# Side-chain changes in a nanobody against a rice lipoxygenase PLAT domain

The target is the PLAT domain of putative lipoxygenase 5 from Oryza sativa subsp. japonica.

Target sequence: ARAVVTVRRRRKEDAKDRFAEQLDALADRVGRSVLLELVSTETDPRKGTPKKSKPSALVGWFDKKDVKAERVVYTAEFAVDAGFGEPGAVTVLNRHQREFYIESIVVEGFPTGPAHFTCNSWVQPTRVSRDRRVFFS

Starting nanobody, numbered sequentially along the chain: QVQLQESGGGLVQPGGSLRLSCAASGFTFSSSMASWVRQAPGEGREWVSYIHWSVGIAYYADSVKGRFTIARDNVKNTLYLLMDSLKSDDTAVYYCAREIWQISPTQLWEPKLVWGQGTQVTVSS

Predicted starting complex, target first:
Amino acid sequence: ARAVVTVRRRRKEDAKDRFAEQLDALADRVGRSVLLELVSTETDPRKGTPKKSKPSALVGWFDKKDVKAERVVYTAEFAVDAGFGEPGAVTVLNRHQREFYIESIVVEGFPTGPAHFTCNSWVQPTRVSRDRRVFFS
Amino acid sequence: QVQLQESGGGLVQPGGSLRLSCAASGFTFSSSMASWVRQAPGEGREWVSYIHWSVGIAYYADSVKGRFTIARDNVKNTLYLLMDSLKSDDTAVYYCAREIWQISPTQLWEPKLVWGQGTQVTVSS
């Protein structure tokens, strides 16, 4: 399965905290910048809580000069088995130094077709807010 | 099995316009990414444009920015390339390629890259 995340860049990202930009670029290279989990509509019978995927990091589709564009698409790949069920929620943990704005998340690769998660939200860094953001379909 | 069929190519004068279409047929599937790739005589393949199907966000090669527009129609399951201000350098066979989700024989939906047969675009005075 794949999460397709549309991120809207702030115009003021061109105005600088270049140190924070360098730290975020380093985090991106090691796959630790932003972590997603898929949450199933089905409950894990052993735990009594919804099934969750392993966390997966957002990666850039084609590392291109268009990173300056107002909207950028990032993806996360998930290895979920047939018993996972359908995605009912997506969690987001922002390990960057700076907040970023998620416009939408679309989860692909499930039998019922793409699942759409409207976000239109700023996601704060973990140093500002420790809570994971949760988006429901 | 999914099949892609391009159409809309032809001969056009410099400065002219064309609209390429790529219709998909076959089993039920969903798309992840779709793209146009071209190949001029004696050259390798060059990525022209691609679009994330679900969100409609598109990217373009520098050589075509501002002149070409990629679009998709989810209802008709068709990919388009609108080409304006055509130049002789745009002469090529244009292929559509789509990454689609298709069920594997053994388990999960897996992404698969599918290519069309190509359509010739010739820009000549």

Every structure and every effect on binding described here is computed rather than measured.

1. The starting design is the first baseline, and it receives S32G, Q107G and W109L. Binder Ser32 in CDR1 hydrogen-bonds to target Arg2 and Glu108. In CDR3, Gln107 has no stable contact and Trp109 rests on target loop residues Gly109 and Pro111. Computed binding is about the same, so the baseline stays. Gly32 holds target Glu108 through its backbone and Leu109 meets target Phe110 and Pro111, which may make up for the contacts lost.

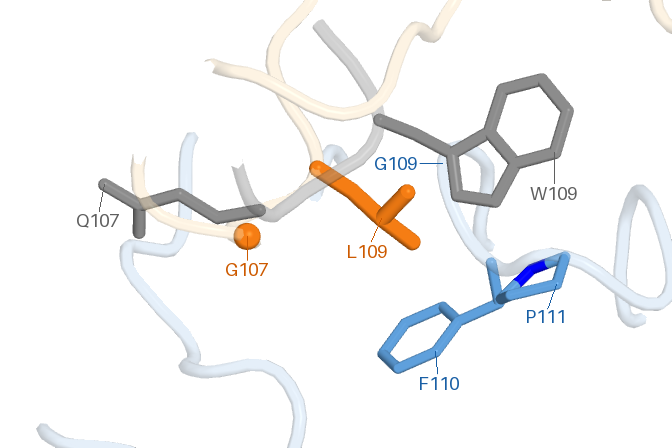
W109L and Q107G with target Gly109, Phe110 and Pro111; old side chains are gray, new ones orange and target residues blue. Here and below, any dashes link polar atoms that lie close in one sampled model; only those that persist from model to model count as bonds in the text.

2. The changes are I57H, W101Y and P111Y. Binder Ile57 in CDR2 lies against target Thr6, Arg71 and Val73, Trp101 in CDR3 covers target Ala1, Arg2, Glu108 and Gly109, and binder Pro111 grazes target Arg2. The calculation strongly disfavors the variant. It finds no reliable binding geometry, plausibly because two packing sites are disturbed together.

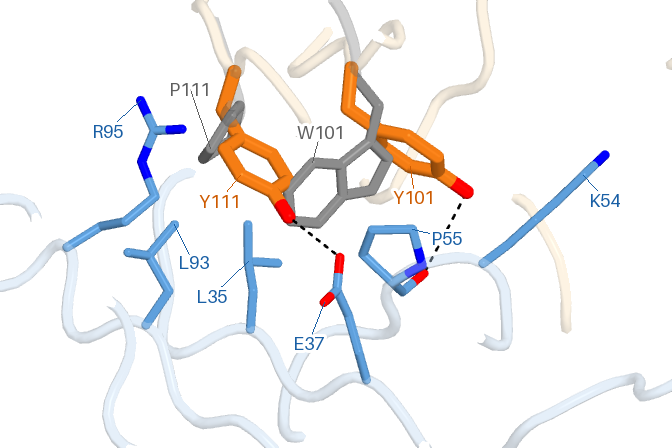
W101Y and P111Y, with the baseline superimposed, near target Leu35, Glu37 and Arg95.

3. This variant combines S32G, M33F and V55L. Binder Ser32 bonds to target Arg2 and Glu108, Met33 touches target Trp61, and Val55 in CDR2 touches target Val4. Computed binding goes down. Phe33 reaches target Val4, Trp61, Val73 and Thr75, Leu55 moves to target Val106, and binder Ser54 loses its hydrogen bond to target Glu108. The larger side chains may gain their contacts by displacing CDR2.

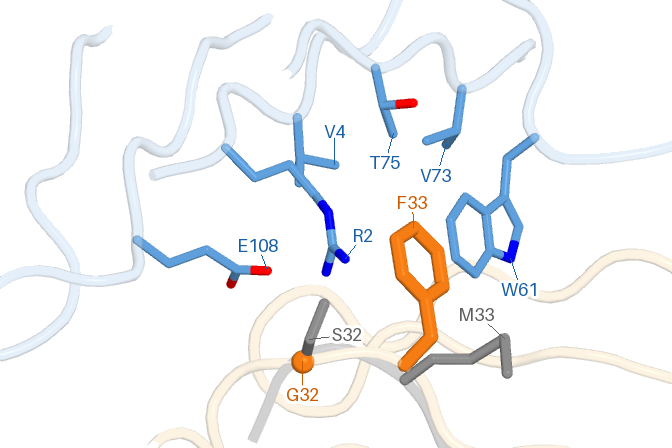
M33F and S32G with target Arg2, Val4, Trp61, Val73, Thr75 and Glu108.

4. Next come S32T, L108T and W109Y. Binder Ser32 bonds to target Arg2 and Glu108, Leu108 in CDR3 contacts target Asp81 and Ala82, and Trp109 contacts target Gly109 and Pro111. The calculation shows no real preference, and the baseline stays. Thr32 keeps the hydrogen bonds, Thr108 retains target Asp81, and Tyr109 adds target Ala82 and Phe110. Preserving a hydroxyl and an aromatic ring probably limits the effect.

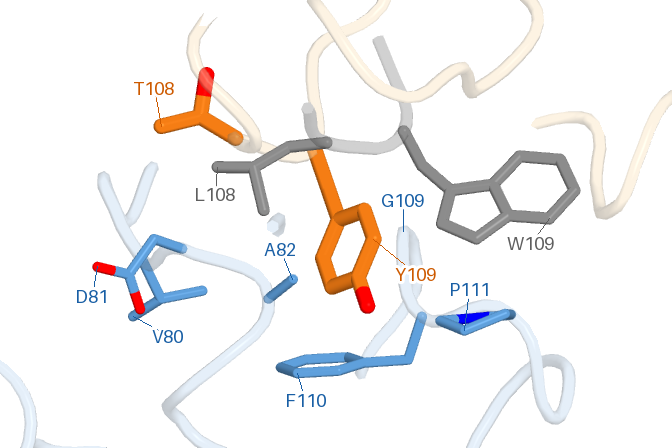
W109Y and L108T with target Val80 to Ala82 and Gly109 to Pro111.

5. V55S, L108E and W109V replace binder residues that touch, respectively, target Val4, the Asp81 loop and the Gly109 loop. Computed binding falls sharply, and the nanobody cannot be placed with confidence. Lost hydrophobic surface and a new carboxylate near target Asp81 are both possible causes.

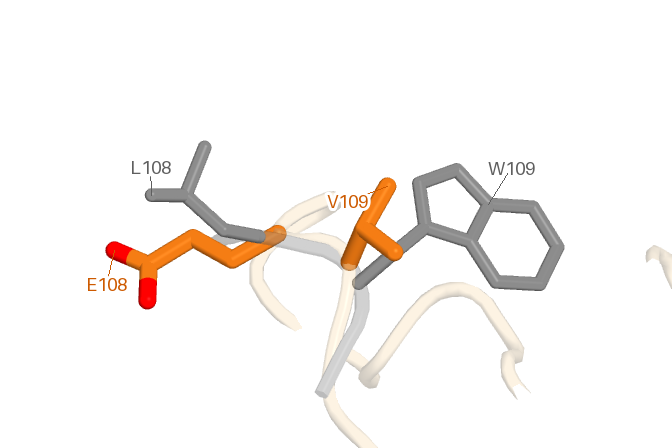
W109V and L108E, with the baseline superimposed and no target residue near enough to draw.

6. The variant carries Y59V, E99M and W101D. Binder Tyr59 in CDR2 hydrogen-bonds to the backbone of target Val73, Glu99 in CDR3 forms a salt bridge with target Arg2, and Trp101 covers the patch around target Arg2 and Glu108. It is heavily disfavored by the calculation, with no dependable complex. Valine and methionine cannot supply those polar bonds, and aspartate might repel target Glu108, so any of the changes could contribute.

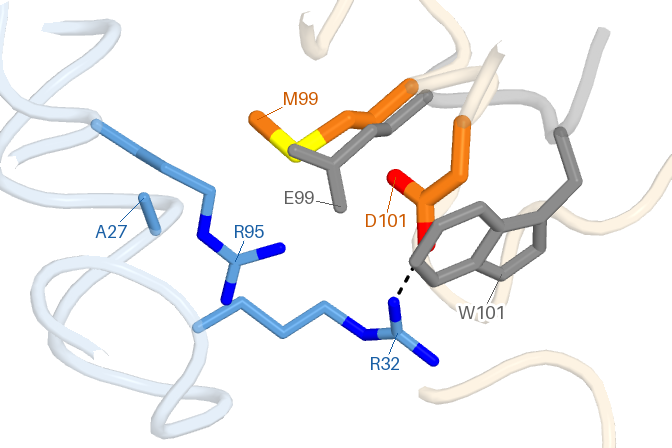
W101D and E99M, with the baseline superimposed, near target Ala27, Arg32 and Arg95.

7. M33F is paired with I103L. Binder Met33 touches target Trp61, while Ile103 in CDR3 has no lasting partner. Computed binding drops steeply, leaving the docking uncertain. Since I103L is conservative, crowding by the ring at position 33 is the likelier explanation, though it is not tested alone.

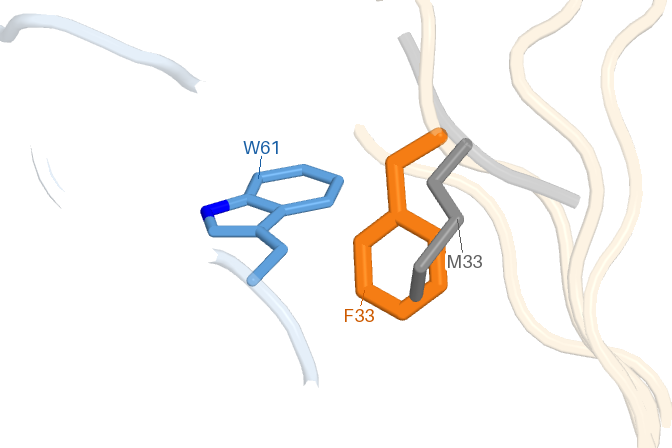
M33F with target Trp61.

8. M33W again replaces the methionine beside target Trp61, and P105S alters a CDR3 proline with no regular contact. The calculation disfavors this by a wide margin and gives no trustworthy placement. Every variant with an aromatic residue at binder position 33 has fared worse, which suggests limited room there.

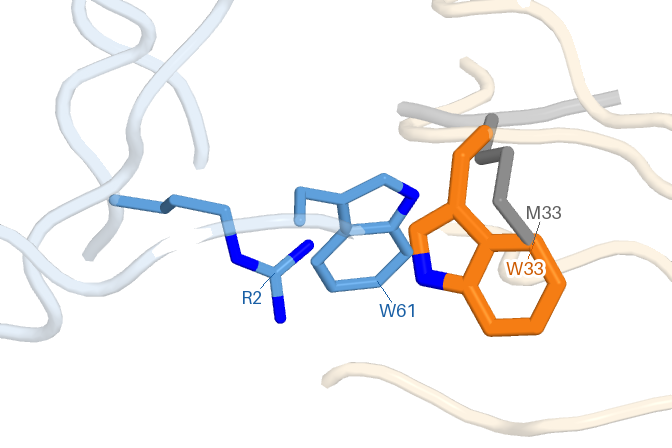
M33W with target Arg2 and Trp61.

9. The changes are S32G, M33V and W109L. Binder Ser32 bonds to target Arg2 and Glu108, Met33 meets target Trp61, and Trp109 meets target Gly109 and Pro111. Computed binding goes up, and this becomes the baseline. The Gly32 backbone bonds to target Glu108, which binder Ser31 now touches too. Val33 only brushes target Arg2, and Leu109 sits on target Phe110. Variant 1 shares S32G and W109L, so a better fit of the compact valine is plausible, but that variant also differs at position 107.

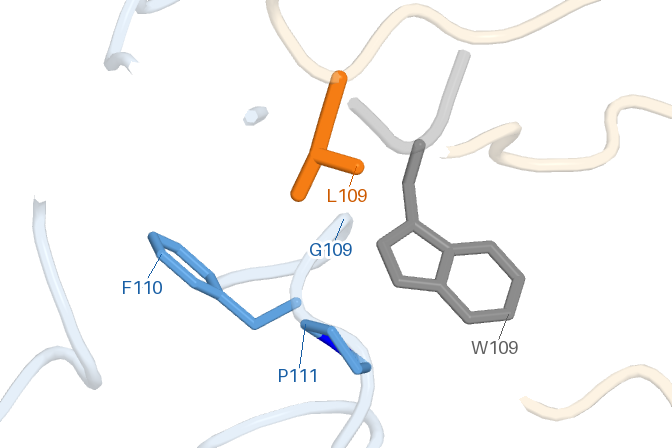
W109L with target Gly109, Phe110 and Pro111.

10. V33E, S54V and I103V follow. Binder Val33 brushes target Arg2, Ser54 in CDR2 hydrogen-bonds to target Glu108, and Ile103 has no stable contact. The variant is slightly disfavored by the calculation. Glu33 makes only glancing contacts, and Val54 lies against target Val106 and Pro114. Binder Ser31 and His52 now bond to target Glu108, perhaps cushioning the loss of the Ser54 hydroxyl.

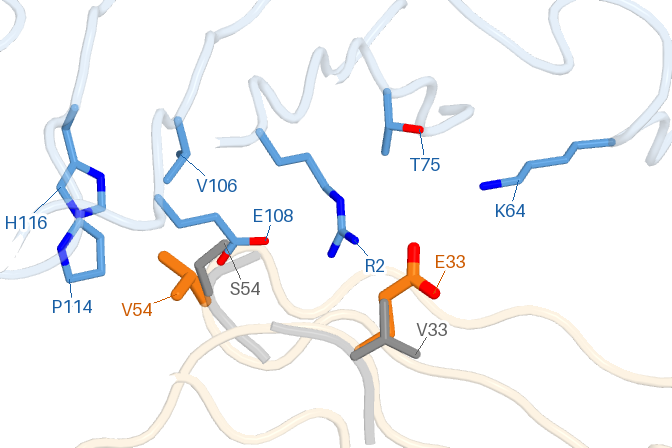
S54V and V33E with target Arg2, Lys64, Thr75, Val106, Glu108 and Pro114.

11. This variant has H52F, I103K and L109Y. Binder His52 in CDR2 touches target Val73, Ile103 lacks a partner, and Leu109 touches target Phe110. The calculation favors it, and it becomes the baseline. Phe52 spans target Val4, Val73 and Thr75, a largely nonpolar strand surface that should suit a phenyl ring. Tyr109 makes a backbone hydrogen bond with target Ala1 and contacts target Asp81, Ala82, Gly109 and Pro111, while Lys103 just reaches Ala82. The gain cannot be assigned to one change.

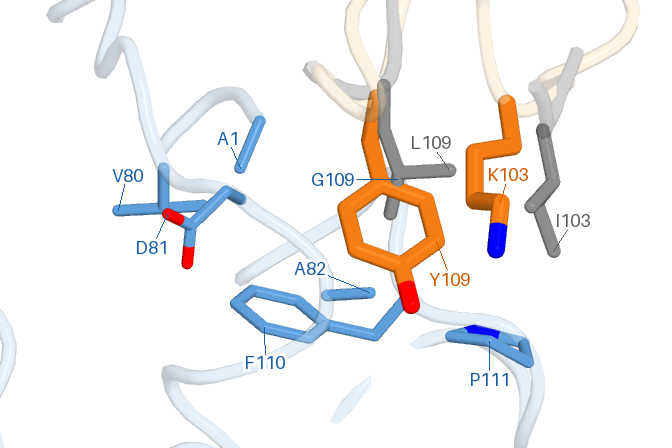
L109Y and I103K with target Ala1, Val80 to Ala82 and Gly109 to Pro111.

12. F52H comes with K103L and Q107G. Binder Phe52 covers target Val4, Val73 and Thr75, Lys103 grazes target Ala82, and Gln107 shares a backbone hydrogen bond with that alanine. Computed binding hardly moves, and the baseline is kept. His52 retains only target Val73, Leu103 has no stable contact, and Gly107 skims the target's Asp81 loop. New packing of binder Trp47 and Tyr50 against target Phe62 may compensate.

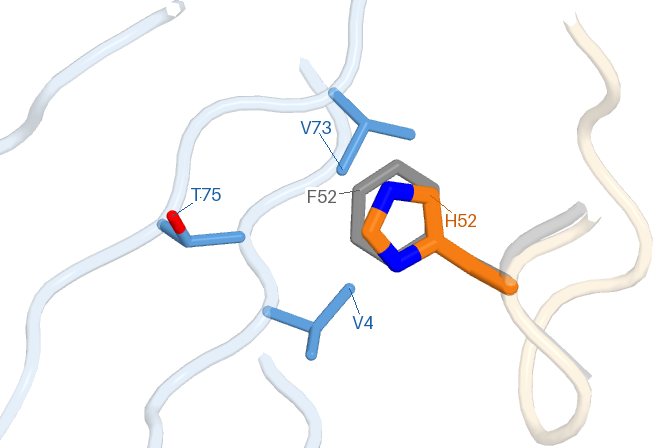
F52H with target Val4, Val73 and Thr75.

13. The changes are V33Q, E99Y and Q107Y. Binder Val33 lies near target Arg2, Glu99 pairs with that arginine, and the Gln107 backbone bonds to target Ala82. Computed binding goes far down, with no convincing arrangement of the proteins. As in variant 6, the salt bridge is removed, although added bulk could also matter.

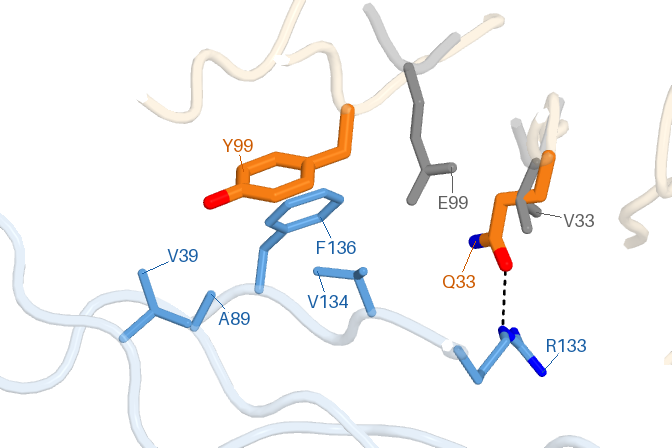
E99Y and V33Q, with the baseline superimposed, near target Val39, Arg133 and Phe136.

14. Q102G and Y109L both alter CDR3. Binder Gln102 has no persistent contact, whereas Tyr109 bonds to target Ala1 and touches the target's Asp81 and Gly109 loops. The calculation slightly favors the pair, which is carried forward. Leu109 settles on target Gly109, Phe110 and Pro111, and a backbone hydrogen bond between binder Leu108 and target Val80 replaces the one from Gln107. Gly102 has no stable contact either, but its flexibility may help the loop adjust.

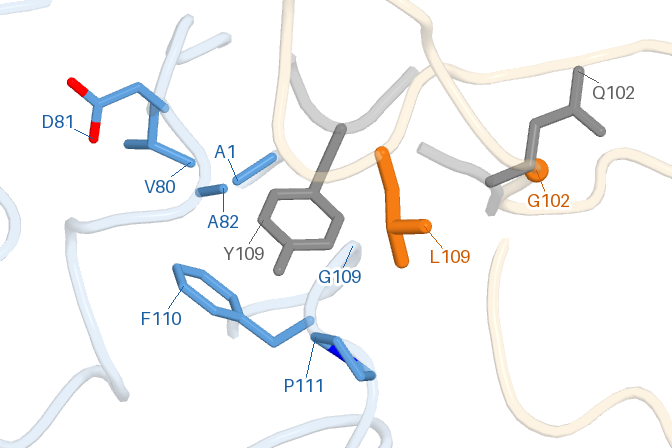
Y109L and Q102G with target Ala1, Val80 to Ala82 and Gly109 to Pro111.

15. This variant combines F52H, L108Q and L109W. Binder Phe52 contacts target Val4, Trp61, Val73 and Thr75, Leu108 contacts target Val80, Ala82, Phe110 and Pro111, and Leu109 lies on the target's Gly109 loop. It is strongly disfavored by the calculation, and its position is unresolved. His52 and Trp109 both occur in the starting design, so a polar glutamine among nonpolar residues is a reasonable suspect, though the surroundings have since changed.

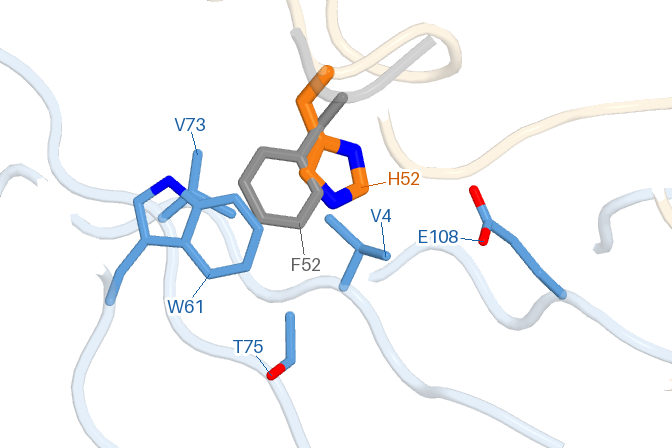
F52H with target Val4, Trp61, Val73, Thr75 and Glu108.

16. F52W and W101Q replace the binder rings that cover the target's Val73 patch and its Arg2 and Glu108 patch. Computed binding decreases. The nanobody docks differently, with Trp52 on target Val39, Val134 and Phe136 and Gln101 just reaching target Arg132. Loss of the indole at 101, excess bulk at 52, or both may unsettle the original site.

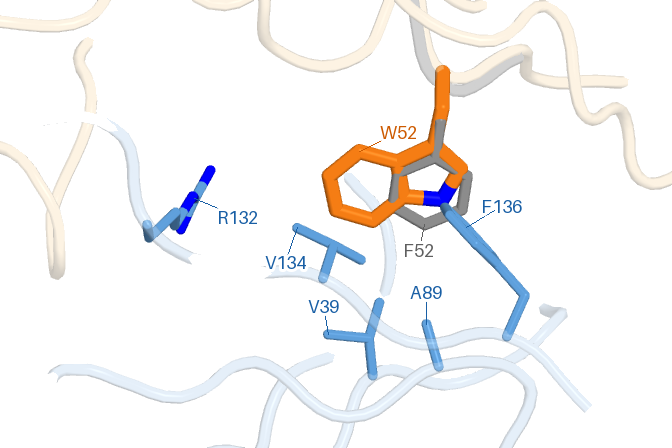
F52W, with the baseline superimposed, near target Val39, Arg132, Val134 and Phe136.

17. Next are V55Q, W101E and L108I. Binder Val55 touches target Val4, Trp101 covers target Ala1, Arg2, Glu108 and Gly109, and Leu108 lies between the target's Val80 and Phe110 loops. There is a large fall in computed binding, and no credible complex emerges. Polar groups replace packing residues at 55 and 101, and Glu101 may also repel target Glu108.

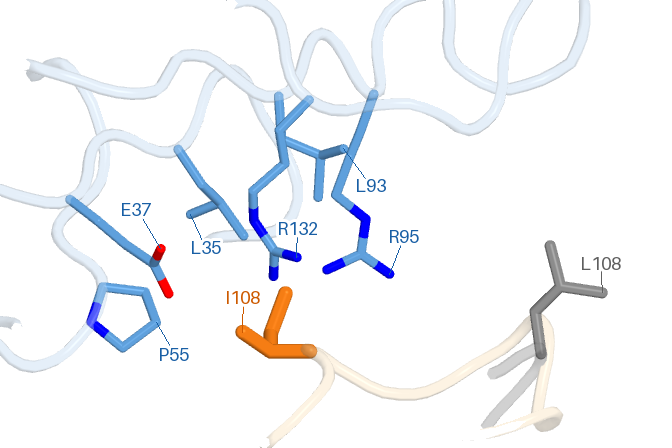
L108I, with the baseline superimposed, near target Leu35, Pro55, Leu93 and Arg95.

18. F52H is joined by T106S and Q107G. Binder Phe52 covers target Val4, Trp61, Val73 and Thr75, Thr106 in CDR3 has no regular contact, and Gln107 touches target Ala79. The calculation disfavors the variant. His52 keeps only target Val73, and Ser106 remains unengaged. Gly107 gains a backbone bond to target Ala82, but binder Leu108 loses its bond to target Val80, and binder Glu99 approaches target Glu108. Reduced packing and charge repulsion may explain the result, although variant 12 shows that His52 can be tolerated in another setting.

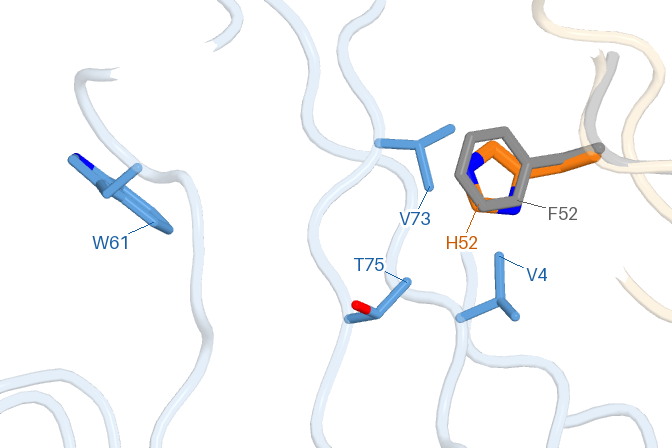
F52H with target Val4, Trp61, Val73 and Thr75.

The best design overall is variant 14, which carries S32G, M33V, H52F, Q102G, I103K and W109L. Its computed binding is far better than that of the start, and its predicted interface is moderately confident.

Final sequence: QVQLQESGGGLVQPGGSLRLSCAASGFTFSSGVASWVRQAPGEGREWVSYIFWSVGIAYYADSVKGRFTIARDNVKNTLYLLMDSLKSDDTAVYYCAREIWGKSPTQLLEPKLVWGQGTQVTVSS

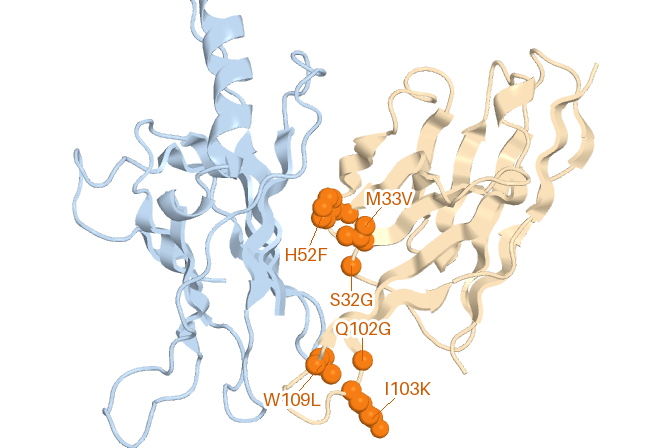
The final complex, with the target pale blue, the binder pale orange and side chains that differ from the start as orange spheres.

The predictions favor a binder whose CDR2 lays nonpolar side chains on the target's strands: Phe52, Val55 and Ile57 cover the surface around target Val4 and Val73, while Tyr50 and Tyr59 meet target Trp61. At the charged patch, they favor an acid at binder position 99 for target Arg2, the broad ring of Trp101, and hydrogen bonds to target Glu108 from Ser54 and the Gly32 backbone. The target loops at Val80 and Phe110 suit leucines at binder positions 108 and 109, though 109 also accepts aromatic residues. In the framework, binder Asp62 and Lys65 form salt bridges with target Lys65 and Asp63, respectively.

The predictions also favor a compact residue such as valine at binder position 33. They argue against aromatic rings there, replacement of Glu99 or Trp101, polar residues at 55, and glutamate or glutamine at 108. Each of these preferences is inferred from changes made in combination.